The starting design is an 82-residue minibinder with three helices, set against the ribonuclease P protein component of an unclassified Candidatus Saccharibacteria bacterium.

Target sequence: MLKQPNRLRRQKDFARVFKHGDTVHMPAFSVKYHANHHPSRTRVAVVISSKVAKRAVIRNRTRRRFYGQIQLFWPRIRPGMDVVILLRRQATDLRGAQLAEQLRSCFHKAGILH

Starting design: DEEEEEDEENERKVKKFDKEARKIYREESKKYGVDEEDLKGDFEEMLEEMEALLINFGLSREGLLSLLKFMIRKLMKKYLSQ

Predicted structure:
Amino acid sequence: MLKQPNRLRRQKDFARVFKHGDTVHMPAFSVKYHANHHPSRTRVAVVISSKVAKRAVIRNRTRRRFYGQIQLFWPRIRPGMDVVILLRRQATDLRGAQLAEQLRSCFHKAGILH
Amino acid sequence: DEEEEEDEENERKVKKFDKEARKIYREESKKYGVDEEDLKGDFEEMLEEMEALLINFGLSREGLLSLLKFMIRKLMKKYLSQ
Repeated sequence: MLKQPNRLRRQKDFARVFKHGDTVHMPAFSVKYHANHHPSRTRVAVVISSKVAKRAVIRNRTRRRFYGQIQLFWPRIRPGMDVVILLRRQATDLRGAQLAEQLRSCFHKAGILH
Repeated sequence: DEEEEEDEENERKVKKFDKEARKIYREESKKYGVDEEDLKGDFEEMLEEMEALLINFGLSREGLLSLLKFMIRKLMKKYLSQ
């Protein structure tokens, strides 16, 4: 699990990413990202709507899987980014190597990997 | 149980937000002279994103509606400039 300083949480930070950031679309999720004014720290949020997964158990499990993979990639993620990962329904069934590959491909396209 | 109550509360929050968001979309469409059907798909995607923020982080409903309104206006200005 990503530690608290590497989690995106504040209304203003989400607003900046949505207003001014760029987007990469994948089959199971989209990623919005924007450079922040803290160039030594990257912050990530993984979010899923109740319309996508009605049960909190499933939403929490899916978010945990995504955060777990992001933690494995962490040494390769460039600093100074705010990143929002917006999950679609397909993400609830995505795991293992397929999840890792989609995340890697997405972050590569976004220029977030070293 | 606690998870069932959380899911019921989230359903109420999302239903209320959805209603308010669709009102904003209709009003902005009229203001800019844009047919609602032209950008409905883009709006529905933005709405789902805002609803995800609403329930995952307990963010301000008013703040998210303000953000959504900004995004709608930006989308419509871009559409009209093409």

Helix 2 lies across the target's F14, F18 and V47 and along its 48–52 loop. Helix 1 faces the target's basic K51, K54, R55 and R59, while helix 3 rests on its A15, F18 and K19. All structures and effects on binding described here are computed predictions, not laboratory measurements.

The first mutant is R22N, replacing an arginine close to the like-charged target K51. The modelled interaction gets weaker. N22 has no lasting contact with the target, and since removing a repulsion should help, the contacts do not explain the result.

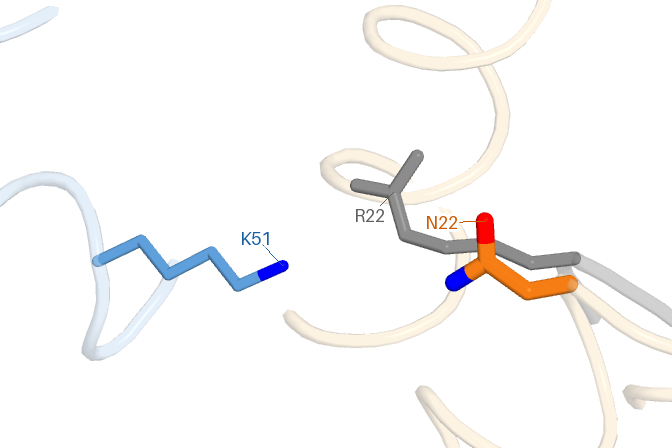
R22N near target K51, with the old side chain in gray, the new one in orange and the target in blue. Each close-up shows one of several predicted models, with close polar atoms joined by dashes; the text goes by what most predictions agree on, which may be fewer bonds.

L53F/L67F changes two leucines: L53 sits on target F14, F18 and V47, and L67 on target A15, F18 and K19. The modelled interaction becomes much weaker, and the binder can no longer be placed with confidence. One or both rings may be too bulky for this surface.

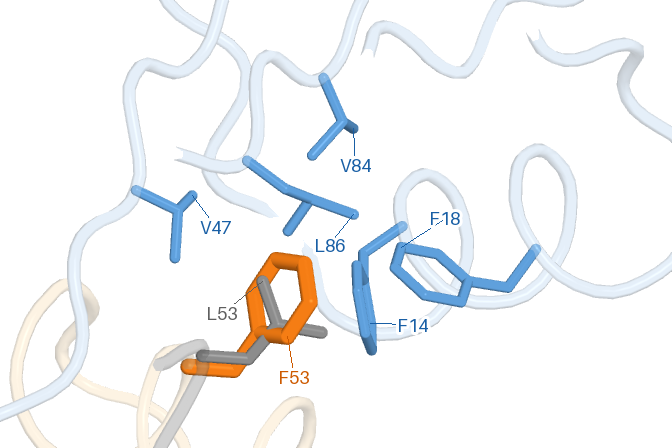
L53F with target F14, F18, V47, V84 and L86.

In E6R/D7Y, the original E6 only grazes the target. D7 lies against target R55, hydrogen-bonds to the backbone of A56 and forms a salt bridge with R59. The result is a weaker modelled interaction. R6 finds no stable partner, Y7 rests on target K54, and helix 2 loses some packing. Giving up acids beside so basic a surface is the likely cost.

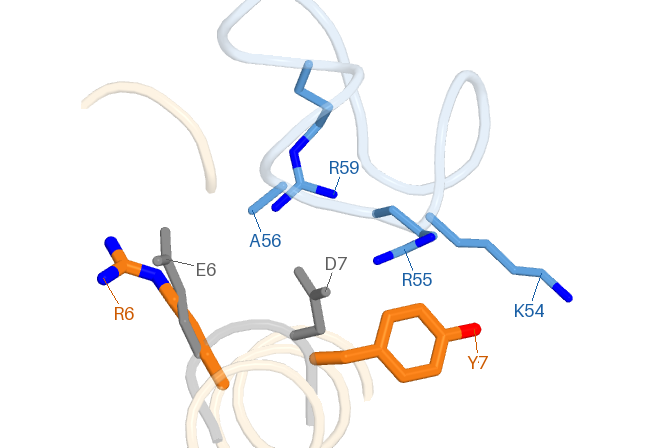
E6R/D7Y with target K54, R55, A56 and R59.

L59N replaces a loop leucine that touches target Q11 and F14. The modelled interaction stays about the same. N59 keeps only the Q11 contact, so packing against F14 seems dispensable from this position.

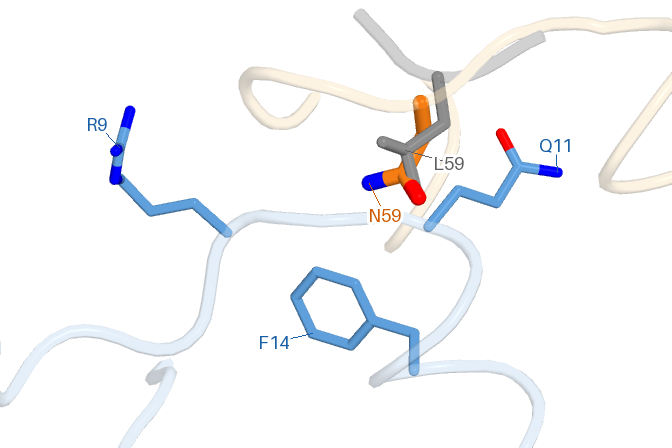
L59N with target R9, Q11 and F14.

R22N/L67F combines replacements of the arginine near target K51 and the leucine on target A15, F18 and K19. The modelled interaction weakens sharply, leaving no reliable placement. R22N alone costs less, which casts suspicion on the larger ring at 67.

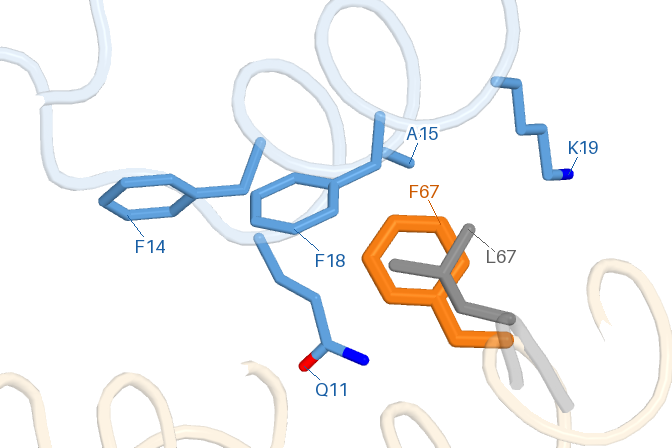
L67F with target Q11, F14, A15, F18 and K19.

E3S shortens a glutamate that just reaches target V57. There is no real change in the modelled interaction. S3 brushes target A56 and V57, a marginal contact much like the old one.

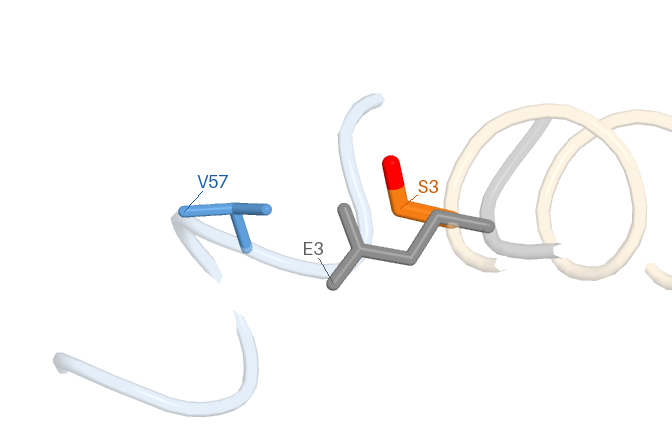
E3S beside target V57.

E49Q removes the charge from a side chain lying on target F18 and L86. The modelled interaction gets stronger. Q49 keeps both contacts, and a neutral amide is probably easier to hold against these hydrophobic residues than a carboxylate. Nearby, binder E48 shifts from target V52 to S49 and K51. E49Q joins the parent sequence.

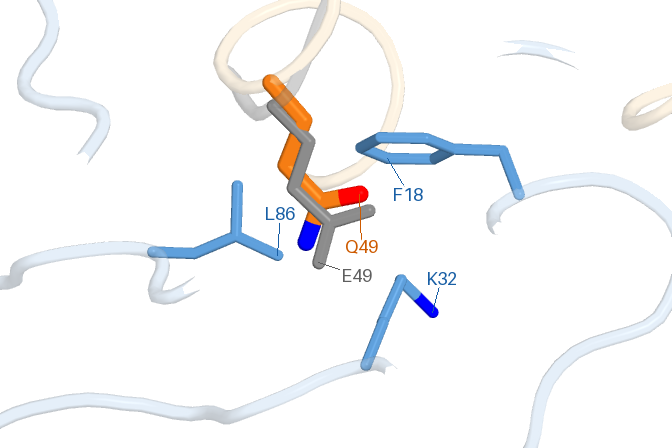
E49Q with target F18, K32 and L86.

In E51D/F57E, the original E51 forms a salt bridge with target K51, and F57 sits on target F14, A45 and V47. The modelled interaction strengthens. D51 retains the bridge, while E57 still touches F14 and V47 and pairs with target R7 and R63. Binder E48 returns to target V52. The new charge pairs are a plausible cause, though neither replacement is tested alone. Both enter the parent sequence alongside E49Q.

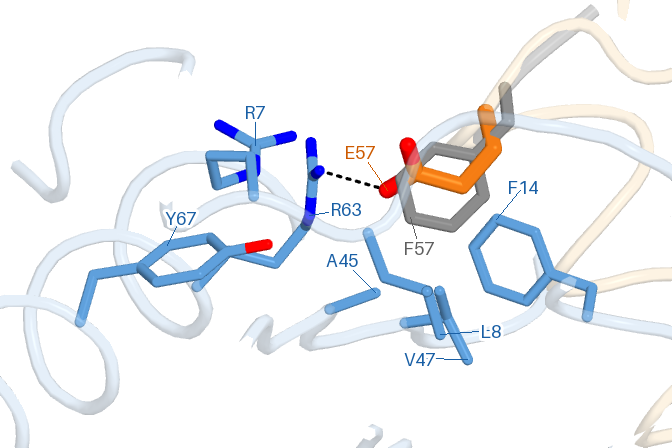
F57E with target R7, F14, A45, V47 and R63.

E37K/I55V changes a glutamate with no regular target contact and an isoleucine lying on target S49, S50 and R59. The modelled interaction is essentially unchanged. K37 stays clear of the target and V55 merely skims its I48, suggesting that the isoleucine's packing is not essential.

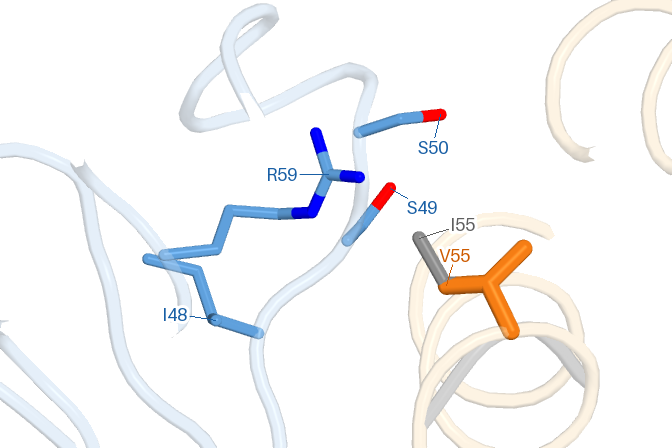
I55V with target I48, S49, S50 and R59.

D7Y/N56A replaces the aspartate that engages target R55, A56 and R59, and an asparagine that touches target V47 and R63 and hydrogen-bonds to the I48 backbone. A much weaker modelled interaction follows. Y7 lies on target S50 and K54, A56 of the binder hardly reaches the target, and helix 2 loses packing. The lost salt bridge and backbone hydrogen bonds probably matter, but their shares cannot be separated.

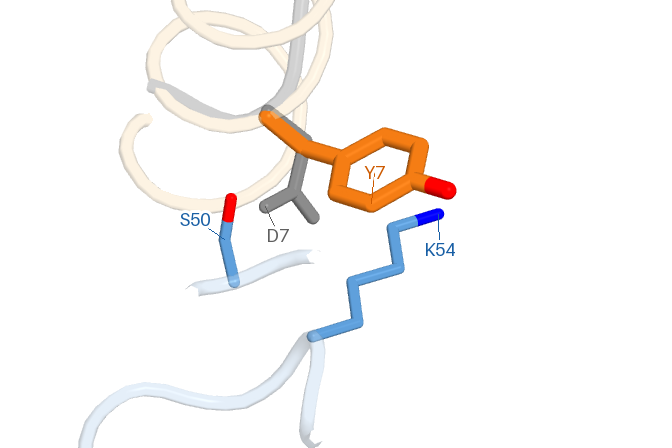
D7Y with target S50 and K54, the old binder superimposed on the new pose.

E48M/L67E alters the glutamate on target V52 and the leucine on target A15, F18 and K19. The modelled interaction gets far weaker. M48 keeps the V52 contact, but E67 reaches only A15. Withdrawing hydrophobic cover from F18 is a likely cause, although the lost charge at 48 may contribute.

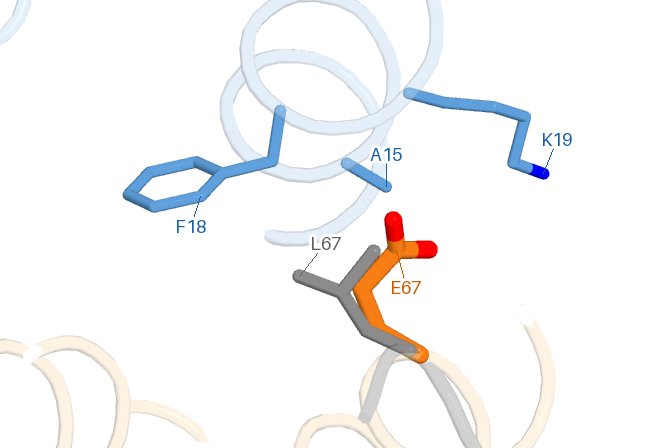
L67E with target A15, F18 and K19.

L64F enlarges a helix 3 leucine that only brushes target Q11. This greatly weakens the modelled interaction. F64 packs against Q11, binder N56 gains a hydrogen bond to target R63, and binder E57 loses target V47. These small shifts hardly explain the drop; the ring may disturb the binder's own packing.

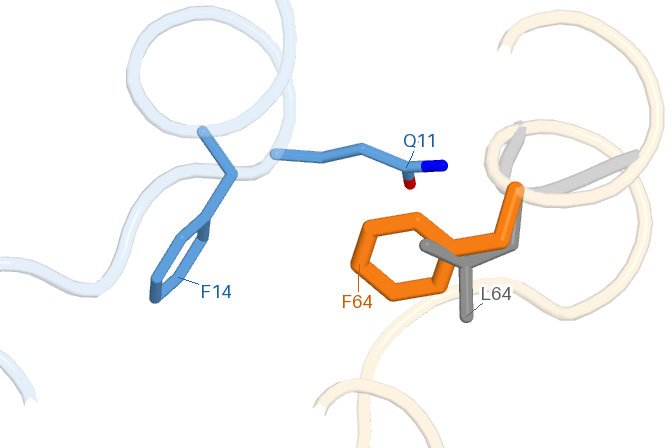
L64F with target Q11 and F14.

L59I puts an isomer in place of the loop leucine on target Q11 and F14. The modelled interaction comes out weaker. I59 keeps both contacts, but binder N56 stops packing against target R63. Since asparagine is tolerated here, the loop may be sensitive to branching next to the backbone.

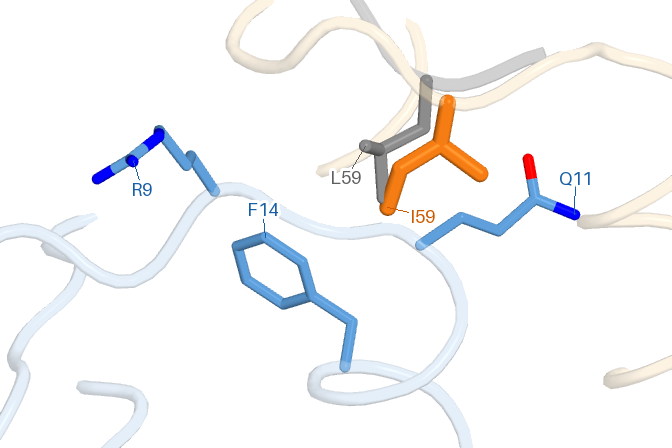
L59I with target R9, Q11 and F14.

F70H exchanges the ring that rests on target K19. The modelled interaction holds about level. H70 makes the same contact, so a more polar ring appears adequate against the lysine.

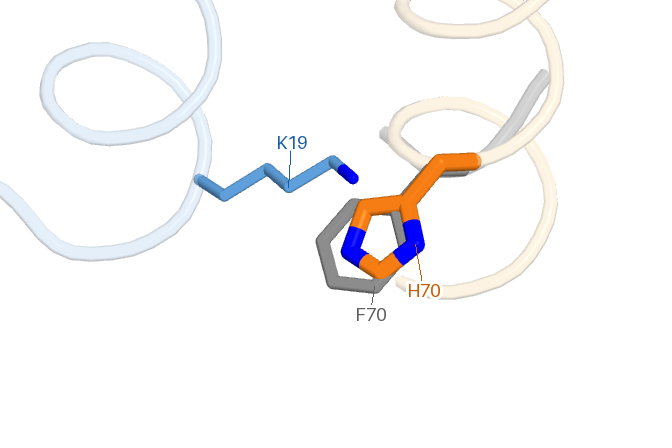
F70H beside target K19.

N56S shortens the asparagine that contacts target V47, R63 and the I48 backbone. Little changes in the modelled interaction. S56 keeps the V47 packing and the I48 hydrogen bond, and its backbone bonds to R63. A small polar side chain seems able to do the same job.

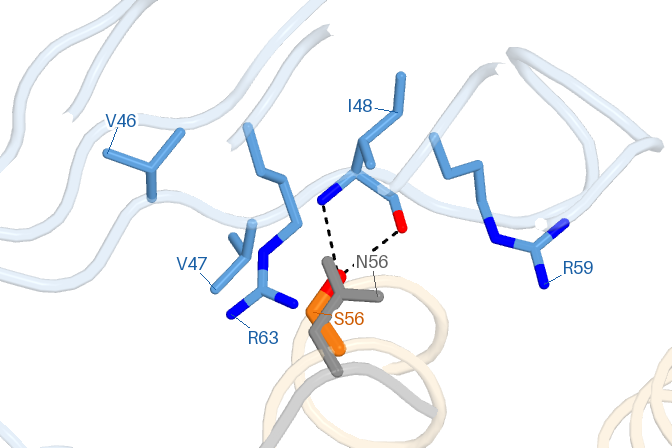
N56S with target V46, V47, I48, R59 and R63.

E48D/F70L shrinks the residues resting on target V52 and K19, respectively. The modelled interaction weakens. D48 trades V52 for a hydrogen bond to target S49, and L70 scarcely reaches K19. Either loss of packing could be responsible.

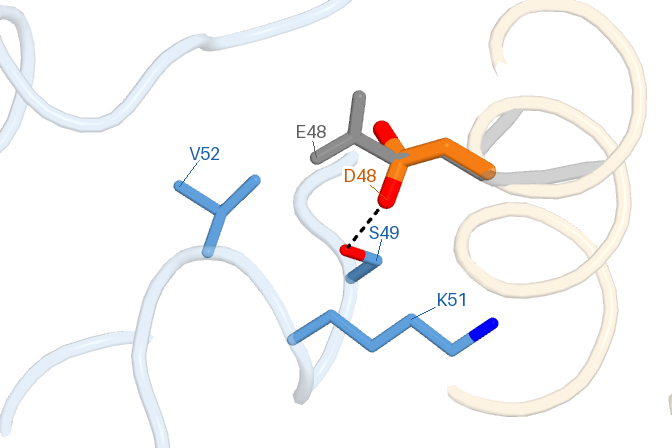
E48D with target S49, K51 and V52.

L53Y/M71L changes the leucine on target F14, F18 and V47 and a methionine on F18. The modelled interaction becomes far weaker. Both positions keep their contacts and Y53 also reaches target V84, but binder E57 loses V47, and the hydrogen bond to target Q11 passes from binder S60 to G63. As with L53F/L67F, a ring at 53 may crowd the interface, though it is never tested alone.

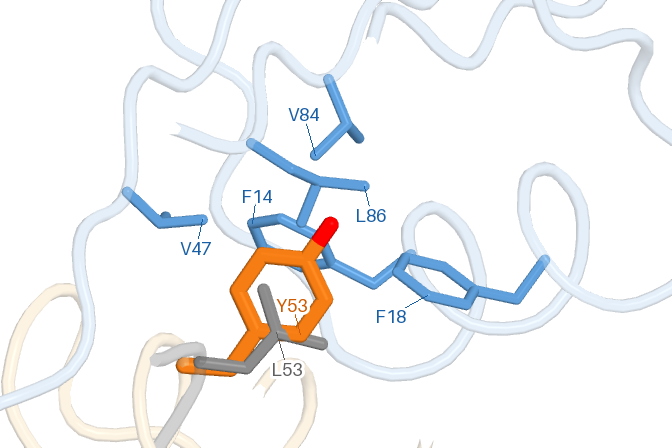
L53Y with target F14, F18, V47, V84 and L86.

E11L/L59V replaces a glutamate that now only grazes target K54 and the loop leucine on target Q11 and F14. The modelled interaction is weaker. L11 makes no lasting contact and V59 keeps both partners, while binder N56 and E57 lose packing on target R63 and V47, respectively. This resembles L59I and fits a penalty for β-branching, although E11L may share the blame.

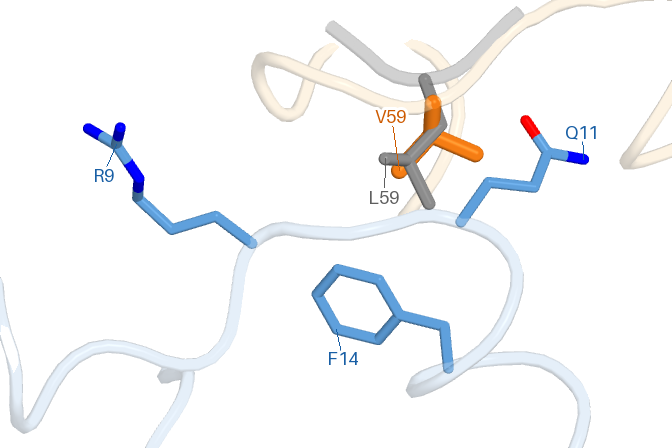
L59V with target R9, Q11 and F14.

The best design overall carries E49Q/E51D/F57E. Its modelled interaction is much stronger than that of the starting design, and its interface is predicted with confidence.

Final design: DEEEEEDEENERKVKKFDKEARKIYREESKKYGVDEEDLKGDFEEMLEQMDALLINEGLSREGLLSLLKFMIRKLMKKYLSQ

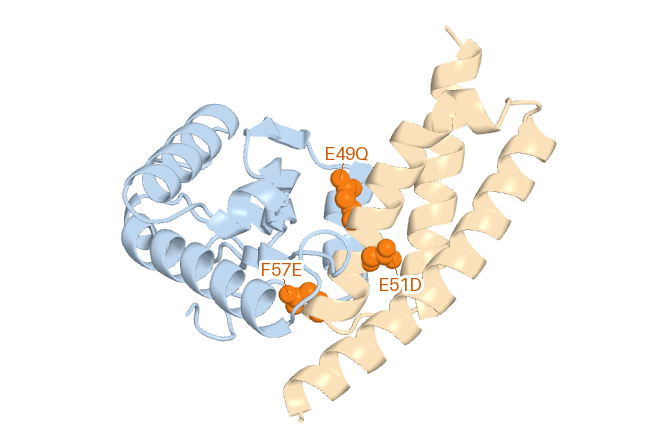
The final complex, with the target in pale blue, the binder in pale orange and the replaced side chains as orange spheres.

The predictions favor a close-fitting, uncharged center surrounded by acids. The target's F14, F18 and V47 are covered by binder L53, with M50, L67 and M71 also on F18 and neutral glutamine preferred to glutamate at 49. Around this patch, the best design pairs binder D7 with target R59, D18 and D51 with target K51, and E57 with target R7 and R63. Binder position 56 suits asparagine or serine, either of which can hydrogen-bond to the target's I48 backbone. Binder 59 accepts leucine or asparagine, 70 accepts phenylalanine or histidine, and 3, 37 and 55 appear to allow some latitude.

The predictions argue against phenylalanine at binder 64, β-branched residues at 59 and asparagine in place of R22. On the less direct evidence of paired replacements, they also disfavor aromatic rings at 53 or 67, an acid at 67, tyrosine in place of D7, and shortening 48 and 70 together.